Scientist: The target is a bacterial peptidyl-prolyl cis-trans isomerase, whose residues take no prefix: MSRQKLPSGLKIKDTQVGTGAVAERGKLVTIHYRCWQNKGESCGNSHETGQPYSFILGRRQAIAGLEYGVEGMKIGGIRQIVVSPHLAYGKNKVAGLPANAALRFEIELLNIQSPDPHQIPTTK

The starting antibody Fv, numbered sequentially along its heavy (H:) and light (L:) chains, is: VH: EVQLVQSGAEVKKPGESLRISCKGSGYDFTKHWISWVRQMPGKGLEWMGRIYPKTSKTNYSPSFQGHVTLSADKSISTAYLQWSSLKASDTAIYYCARLYFSYDDVSQSWGQGTLVTVSS VL: DIQMTQSPSSLSASVGDRVTITCRASQSVGYQLNWYQQKPGKAPKLLIYAALILASGVPSRFSGRLSGTDFTLTISSLQPEDFATYYCQQVGGLPLTFGQGTKVEIK

A model of the two together, with the target as the first chain:
Amino acid sequence: MSRQKLPSGLKIKDTQVGTGAVAERGKLVTIHYRCWQNKGESCGNSHETGQPYSFILGRRQAIAGLEYGVEGMKIGGIRQIVVSPHLAYGKNKVAGLPANAALRFEIELLNIQSPDPHQIPTTK
Amino acid sequence: EVQLVQSGAEVKKPGESLRISCKGSGYDFTKHWISWVRQMPGKGLEWMGRIYPKTSKTNYSPSFQGHVTLSADKSISTAYLQWSSLKASDTAIYYCARLYFSYDDVSQSWGQGTLVTVSS
Amino acid sequence: DIQMTQSPSSLSASVGDRVTITCRASQSVGYQLNWYQQKPGKAPKLLIYAALILASGVPSRFSGRLSGTDFTLTISSLQPEDFATYYCQQVGGLPLTFGQGTKVEIK
């Protein structure tokens, strides 16, 4: 049962459904991820950086496609997503990505926390 | 049971070479970063660098770039920290570490430390 | 390089006290900050990762907070086994960097 319809330009496939808490807007989520383009070029891999990636859902701390893609995952879940450019970097060239790049992710949800309302890093 | 076991203490003179080791067991050694951390006597922790054994990719702290070499031998699950020419200021305890993050286990493994003493 | 300015360098406290240790990053690291505990003669132990999240098996009296580039580790009720040196480490940018440490002594 979906709590919210997926935006146009996001495709989701759960390859493993988690058993823990559900990722909701306002929560601090921690993920491992792999990112690549349609031709297979890597756009990031948290296993290779050695650190998981954390952000608060719904605070524009990650690209929109990743925020929508993580929402609704349960801890321990593994999800593959395909993100159209308008939910990623759009026409902007970013860090070796061409303009209008579609992105693919494999996401593992590691942890969910309820942040203190006063514990938000400065984003401007 | 993840373990990192380091080679024993060393007593060396300035200018000598040295290689110390960190052997990992209980996990897929090739798919995890191994970091090296220096602790000089009575001082804090200093990150020296890291290696990803699958690819041999390394990152060095600028303070150690050119002074030490990190390497790994995947066939025996062992990472190495090496000096071509030790200095007295290299006297310290050296730790290897692996941090691991998964949904059911957020843990770490540290070696027991290797004391390196460099004196005239 | 991102510098981590950790304070205080040492403190003395009694069992049951609330203890707070701070680190300031010289530039934004987001949530990419770890806290470690090191007891004399032992390797460091991860306490907190992602600034806020307890590592496996760490008691709930430990907590992390952040505001912008300021990070804190709090021990809500100090126990005898919490005598140790504590370090922050930013992991948001290479080289990874530690704070200088805070030695906690129990009276």
């Amino acid at each position: 049962m979906s709590r919210q319809k997926l935006p146009s330009g996001l495709k989701i496939k759960d390859t493993q459904v988690g058993t823990g808490a559900v990722a909701e807007r306002g929560k601090l989520v921690t993920i491992h991820y792999r990112c690549w383009q349609n031709k297979g070029e890597s756009c990031g891999n948290s296993h290779e950086t050695g650190q998981p990636y954390s952000f608060i859902l719904g605070r524009r701390q990650a690209i929109a496609g990743l925020e929508y893609g993580v929402e609704g995952m349960k801890i321990g879940g593994i999800r593959q997503i395909v993100v159209s450019p308008h939910l990623a970097y759009g026409k902007n060239k970013v860090a070796g990505l061409p303009a209008n790049a579609a992105l693919r992710f494999e996401i593992e949800l590691l942890n969910i926390q309820s942040p203190d309302p006063h514990q938000i890093p400065t984003t401007k | 049971e993840v373990q990192l076991v380091q080679s024993g203490a060393e007593v060396k003179k300035p200018g000598e070479s040295l290689r110390i080791s960190c052997k990992g067991s209980g996990y897929d050694f090739t798919k995890h970063w191994i970091s090296w951390v220096r602790q000089m006597p009575g001082k804090g922790l200093e990150w020296m660098g890291r290696i990803y054994p699958k690819t041999s990719k390394t990152n060095y702290s600028p303070s150690f770039q050119g002074h030490v070499t990190l390497s790994a031998d995947k066939s025996i699950s062992t990472a190495y920290l090496q000096w071509s020419s030790l200095k007295a200021s290299d006297t310290a305890i050296y730790y290897c570490a692996r941090l691991y993050f998964s949904y059911d286990d957020v843990s770490q493994s540290w070696g027991q430390g290797t004391l390196v003493t460099v004196s005239s | 390089d991102i510098q981590m300015t950790q304070s205080p360098s040492s403190l003395s406290a009694s069992v049951g006290d609330r203890v707070t240790i701070t680190c300031r990053a010289s530039q934004s690291v987001g949530y990419q900050l770890n806290w470690y505990q090191q007891k004399p003669g032992k390797a460091p132990k991860l306490l907190i990762y992602a600034a806020l999240i307890l590592a496996s098996g760490v008691p709930s009296r430990f907590s992390g907070r952040l505001s912008g580039t300021d990070f804190t580790l709090t021990i809500s009720s100090l126990q005898p086994e919490d005598f140790a040196t504590y370090y922050c480490q930013q992991v948001g940018g290479l080289p990874l960097t530690f704070g200088q440490g805070t030695k906690v002594e129990i009276k």

All structures and effects here are computed rather than measured, with each effect taken from comparing a structure prediction model's interface scores.

What does L:I53E in CDR-L2 do?

Colleague: It is predicted to be very harmful. L:I53 rests against N111 and Q113, and with glutamate the model cannot place the antibody reliably. A charge may be hard to accommodate in that packed spot.

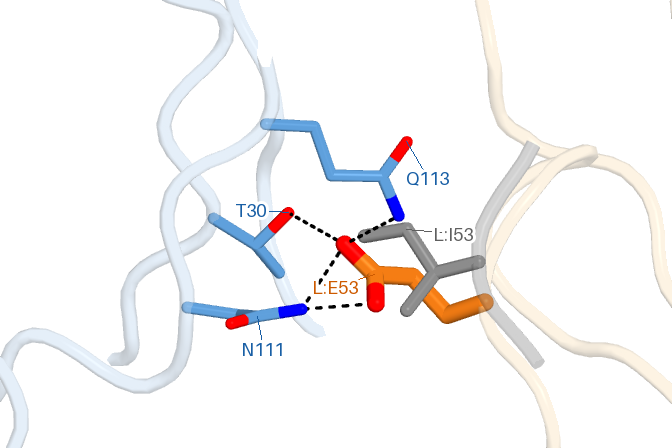
L:I53E near T30, N111 and Q113, with the old side chain gray, the new one orange and target residues blue. Throughout, dashed lines are the polar contacts of just the one model drawn; a bond that most other predictions lack is treated as absent in the text.

Scientist: And H:R50T+L:L33F, in CDR-H2 and CDR-L1?

Colleague: This mutant scores above the start and becomes the incumbent. H:R50 hydrogen-bonds to the T49 backbone, whereas threonine only grazes T49. Neither side chain at L:33 makes steady target contact. The pose shifts: L:Q32 moves its hydrogen bond from the backbone of P52 to that of S54 and meets Y53. Removing the long arginine may allow this, though neither mutation is isolated here.

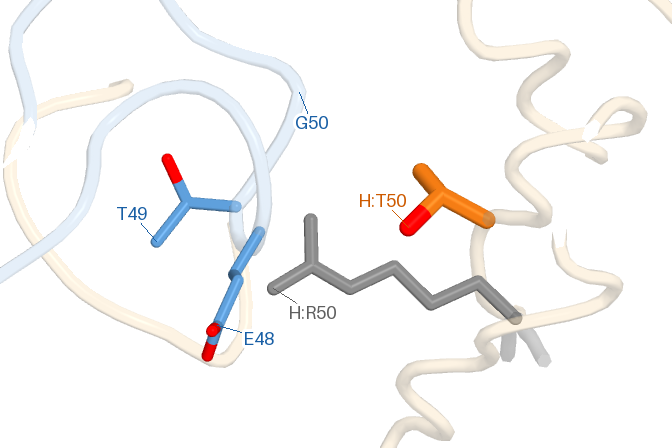
H:R50T beside E48, T49 and G50.

Scientist: What about H:Y103V+L:L52N, in CDR-H3 and CDR-L2?

Colleague: They are predicted to be harmless but bring no gain, so the incumbent stays. Valine lies against L110 where tyrosine lay against I75. Asparagine, like the leucine it replaces, touches Q119 and forms a hydrogen bond there. These look like even trades.

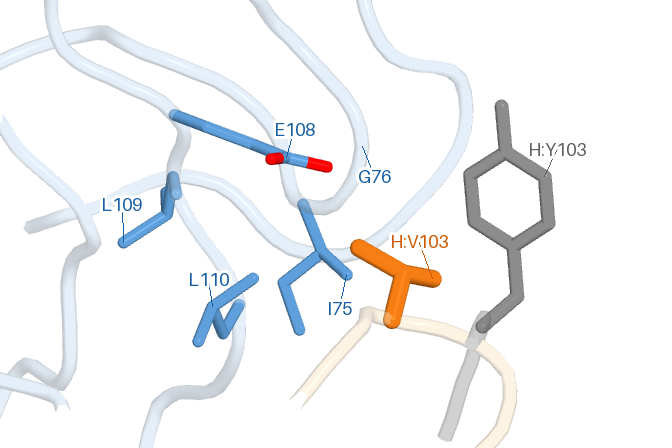
H:Y103V near I75, E108 and L110, with the old binder laid onto the new pose.

Scientist: How does H:L99M in CDR-H3 fare?

Colleague: It is predicted to improve binding and is carried forward. Leucine has no stable contact, while methionine just reaches G50 and Q51, and H:Y103 gains a hydrogen bond to E108. The longer, flexible side chain may fill space beside this target loop.

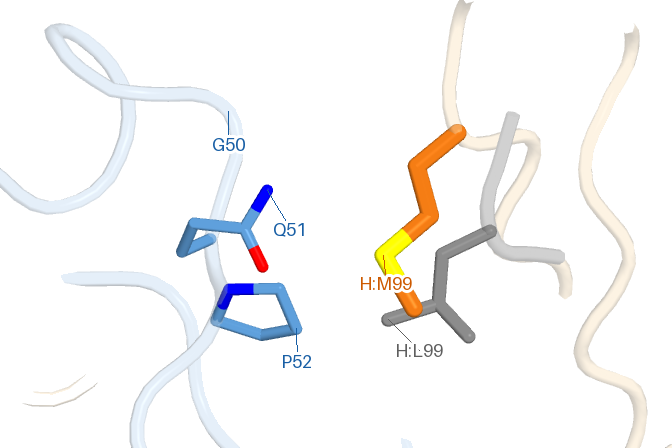
H:L99M beside G50, Q51 and P52.

Scientist: What happens with the framework mutation L:Y49F?

Colleague: The mutant is more likely to bind, by the model, and takes over as incumbent. Removing the hydroxyl ends a hydrogen bond to N111, and the ring now brushes L28, T30 and S54. L:I53 gains contact with P115, while H:F101 leaves P52. A plain ring may settle more easily against these strands.

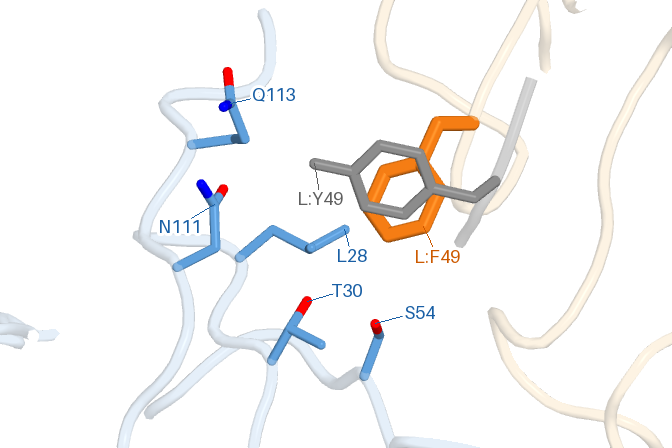
L:Y49F among L28, T30, S54 and N111.

Scientist: And L:Y31S+L:L52F, in CDR-L1 and CDR-L2?

Colleague: That scores far below the incumbent. L:Y31 covers L28, S54, I56 and Q61 and hydrogen-bonds to Q61, while L:L52 holds Q119. The mutant has no dependable pose. Serine is probably too small for that patch, but the added bulk at L:52 could also contribute.

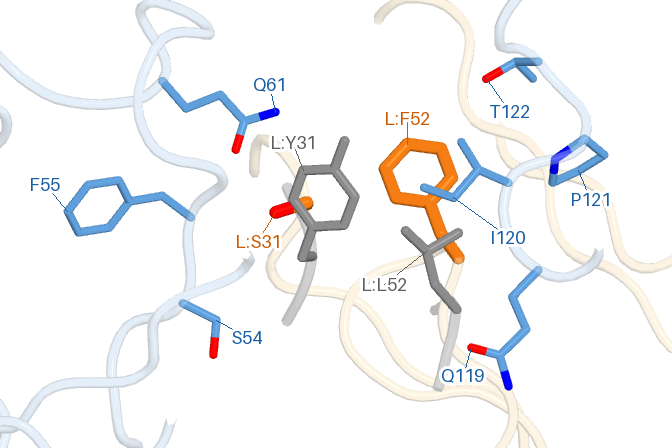
L:Y31S+L:L52F near S54, Q61, Q119 and P121.

Scientist: What of H:Y100F+L:Y31F, in CDR-H3 and CDR-L1?

Colleague: Together they are predicted to impair binding severely. H:Y100 lies along G50, Q51 and P52 and hydrogen-bonds to Q51, but phenylalanine keeps no steady contact. L:F31 retains its packing without the bond to Q61, and the pose shifts. One or both hydroxyls may help position the antibody.

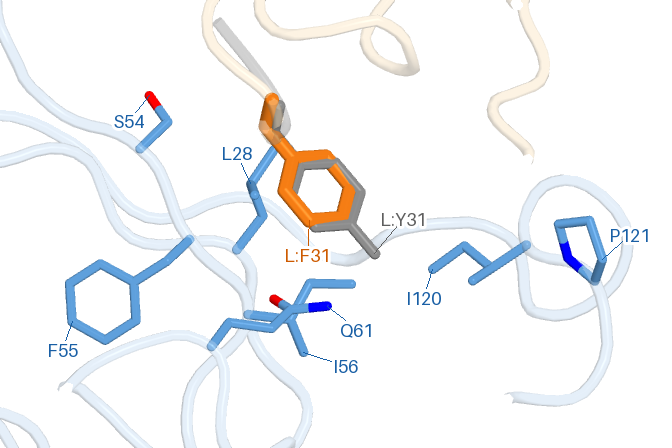
L:Y31F against L28, S54, I56 and Q61.

Scientist: Suppose H:T50R restores the CDR-H2 arginine alone?

Colleague: By the model, that is far less likely to bind. Threonine has no stable target contact in the incumbent, yet arginine leaves the antibody without a reliable placement. This suggests that threonine's merit is avoiding arginine's bulk or charge.

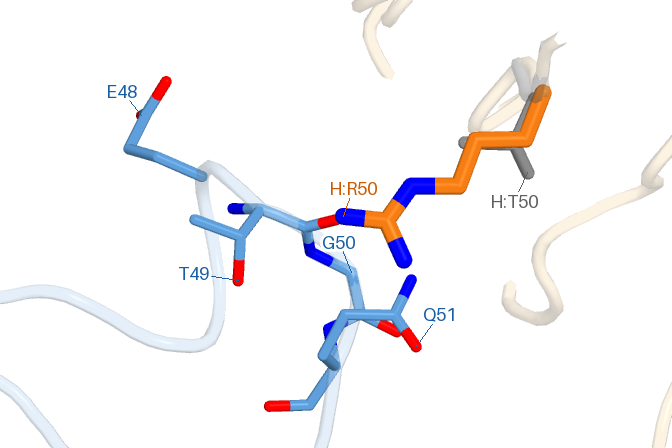
H:T50R near E48, T49, G50 and Q51, with the mutant laid onto the earlier design's pose.

Scientist: How about H:N59Y+L:L96A, in CDR-H2 and CDR-L3?

Colleague: The pair is predicted to be very harmful. H:N59 hydrogen-bonds to the backbones of E48 and T49, whereas tyrosine engages only E48, and the salt bridge from H:K57 to E48 disappears. Alanine loses leucine's contact with Q51. Either mutation could loosen the hold on this stretch.

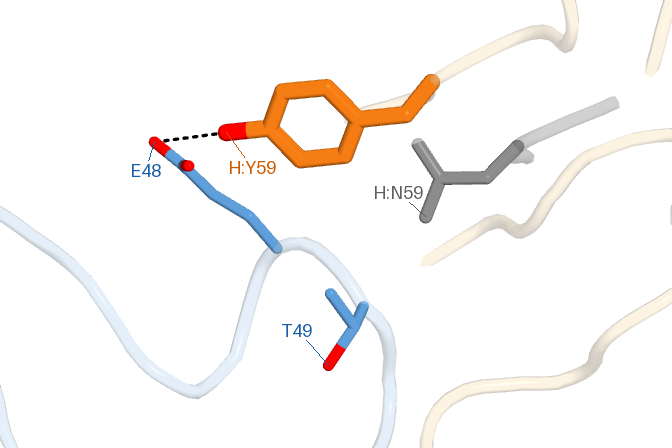
H:N59Y beside E48 and T49.

Scientist: What does H:Y100R+L:Y31R do in CDR-H3 and CDR-L1?

Colleague: It falls far below the incumbent, and no trustworthy pose emerges. The tyrosines supply packing and hydrogen bonds to Q51 and Q61. Arginine can donate such bonds too, but a flexible, charged chain presumably substitutes poorly for the ring at one or both sites.

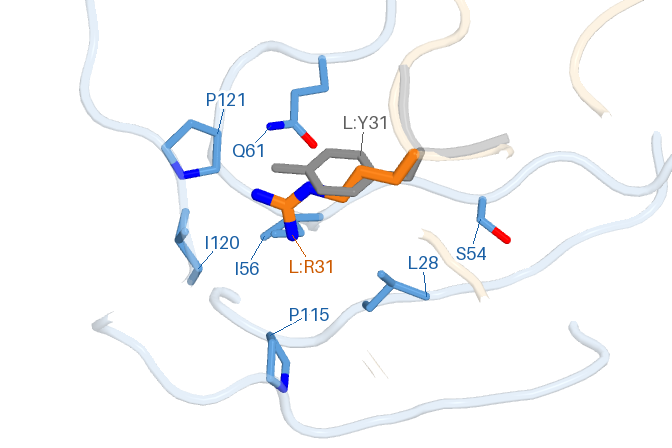
L:Y31R near L28, S54, I56 and Q61, with the mutant laid onto the earlier design's pose.

Scientist: And L:V91T in CDR-L3?

Colleague: It is predicted to be harmless, and the incumbent stands. Valine and the similarly shaped threonine both only skim Q51, so the added polarity seems tolerated. H:Y100 loses contact with P52 at no evident cost.

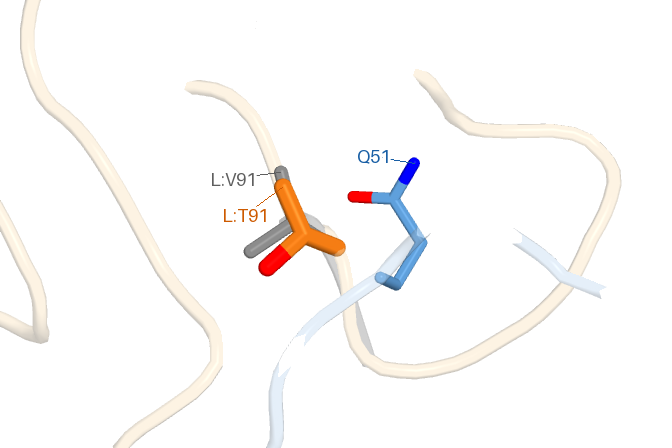
L:V91T beside Q51.

Scientist: What comes of H:Y103L in CDR-H3?

Colleague: It scores about level with the incumbent and is not kept. Tyrosine touches I75, G76, E108 and L110 and hydrogen-bonds to E108. Leucine keeps only I75, while the H:S102 backbone gains a bond to N111, which may compensate.

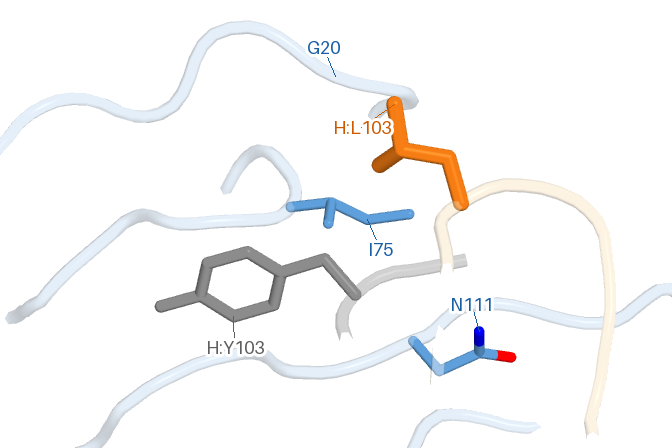
H:Y103L near G20, I75 and N111, with the old binder laid onto the new pose.

Scientist: How does H:W33A+H:F101L fare, in CDR-H1 and CDR-H3?

Colleague: It is predicted to be helpful and becomes the incumbent. Tryptophan presses on E48, T49 and G50, which alanine hardly reaches. H:Y52 now meets H47 and E48, and H:T50 meets T49, although E48 loses its salt bridge with H:K57 and its bond to H:N59. At H:101, leucine keeps T30 and N111 and adds L110. Smaller side chains may let their neighbours approach, but the credit cannot be divided.

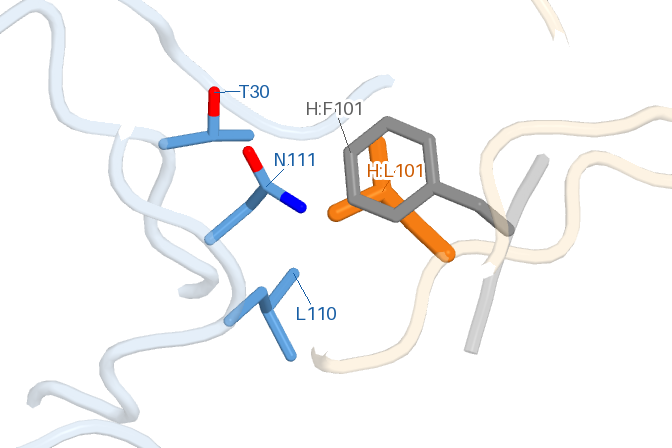
H:F101L among T30, L110 and N111.

Scientist: What about H:Y52K+L:F49S, in CDR-H2 and the framework?

Colleague: This is predicted to impair binding. Lysine only grazes H47 and E48, where tyrosine sat against them, and serine loses the ring's contact with T30. The H:K57 salt bridge returns, apparently without making up for the lost packing.

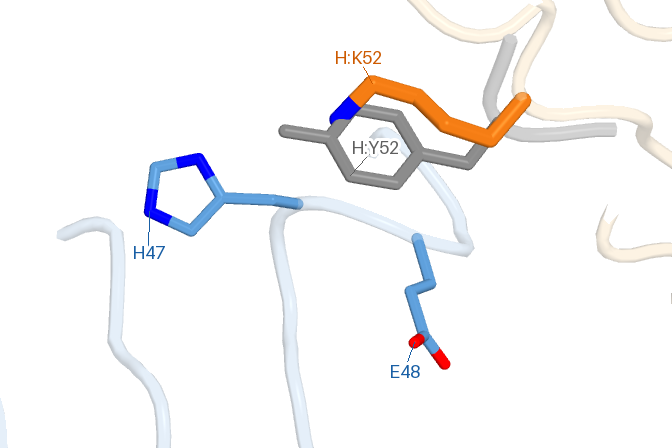
H:Y52K beside H47 and E48.

Scientist: And L:F49Y+L:L96R, in the framework and CDR-L3?

Colleague: That mutant scores below the incumbent. Tyrosine trades contact with T30 for a hydrogen bond to N111, while arginine touches Q51 as leucine did. H:L101 loses T30 and N111, and H:S102 loses its bond to N111. The hydroxyl may compete with CDR-H3 for N111, though the new charge could matter too.

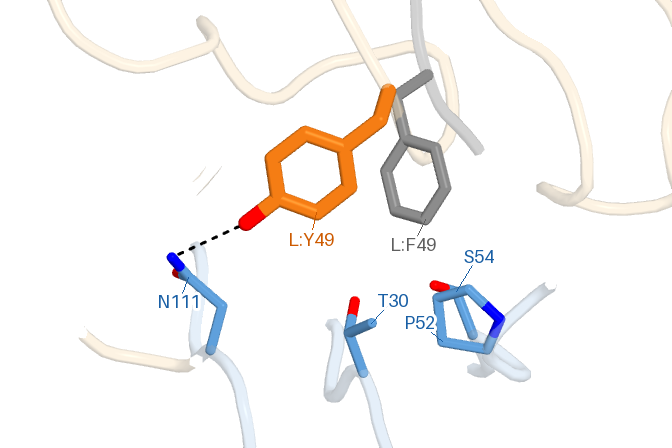
L:F49Y near T30, P52, S54 and N111.

Scientist: What does H:Y52L+H:L101S do in CDR-H2 and CDR-H3?

Colleague: Predicted binding is about unchanged, so the incumbent stays. Leucine preserves tyrosine's contacts with H47 and E48, while serine gives up T30, L110 and N111. New hydrogen bonds, from H:T50 to the E48 backbone and from H:Y103 to E108, may offset that loss.

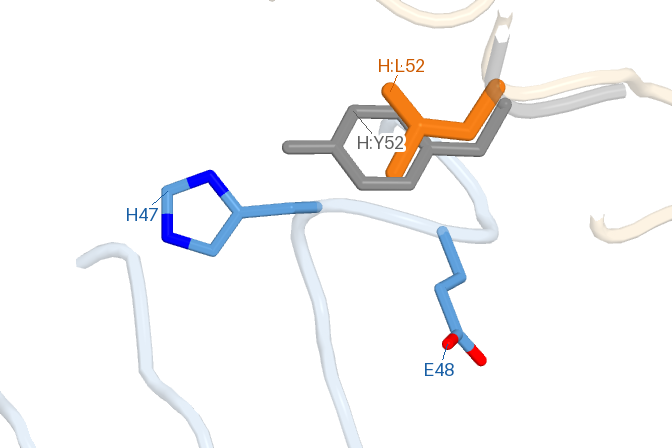
H:Y52L beside H47 and E48.

Scientist: Which design is best overall?

Colleague: The one carrying H:W33A+H:R50T+H:L99M+H:F101L+L:L33F+L:Y49F. It scores far above the start, with a confidently predicted interface: VH: EVQLVQSGAEVKKPGESLRISCKGSGYDFTKHAISWVRQMPGKGLEWMGTIYPKTSKTNYSPSFQGHVTLSADKSISTAYLQWSSLKASDTAIYYCARMYLSYDDVSQSWGQGTLVTVSS VL: DIQMTQSPSSLSASVGDRVTITCRASQSVGYQFNWYQQKPGKAPKLLIFAALILASGVPSRFSGRLSGTDFTLTISSLQPEDFATYYCQQVGGLPLTFGQGTKVEIK

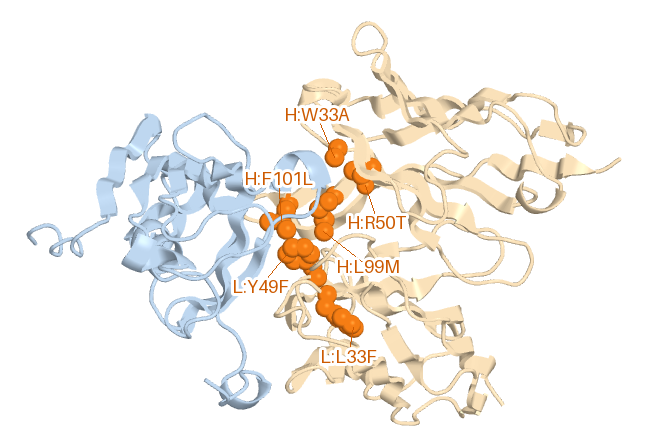
The final complex, with the target pale blue, the binder pale orange and side chains that differ from the start as orange spheres.

Scientist: So what does this target want from a binder?

Colleague: The predictions favor mostly uncharged packing. On the light chain, that means tyrosine at L:31 over L28, S54, I56 and Q61, glutamine at L:32 bonding to the S54 backbone, phenylalanine at L:49 against T30, isoleucine at L:53 against L28 and Q113, and probably leucine at L:96 beside Q51.

On the heavy chain, they favor a small residue at H:50 by T49, methionine at H:99 by P52, and a ring or leucine at H:52 against H47 and E48. Alanine at H:33 and leucine at H:101 are favored as a pair, though H:101, H:103 and L:91 tolerate some variation.

They argue against glutamate at L:53 and arginine at H:50. Replacing L:Y31, H:Y100, H:N59 or L:L96 also looks risky, although that evidence comes only from paired mutations.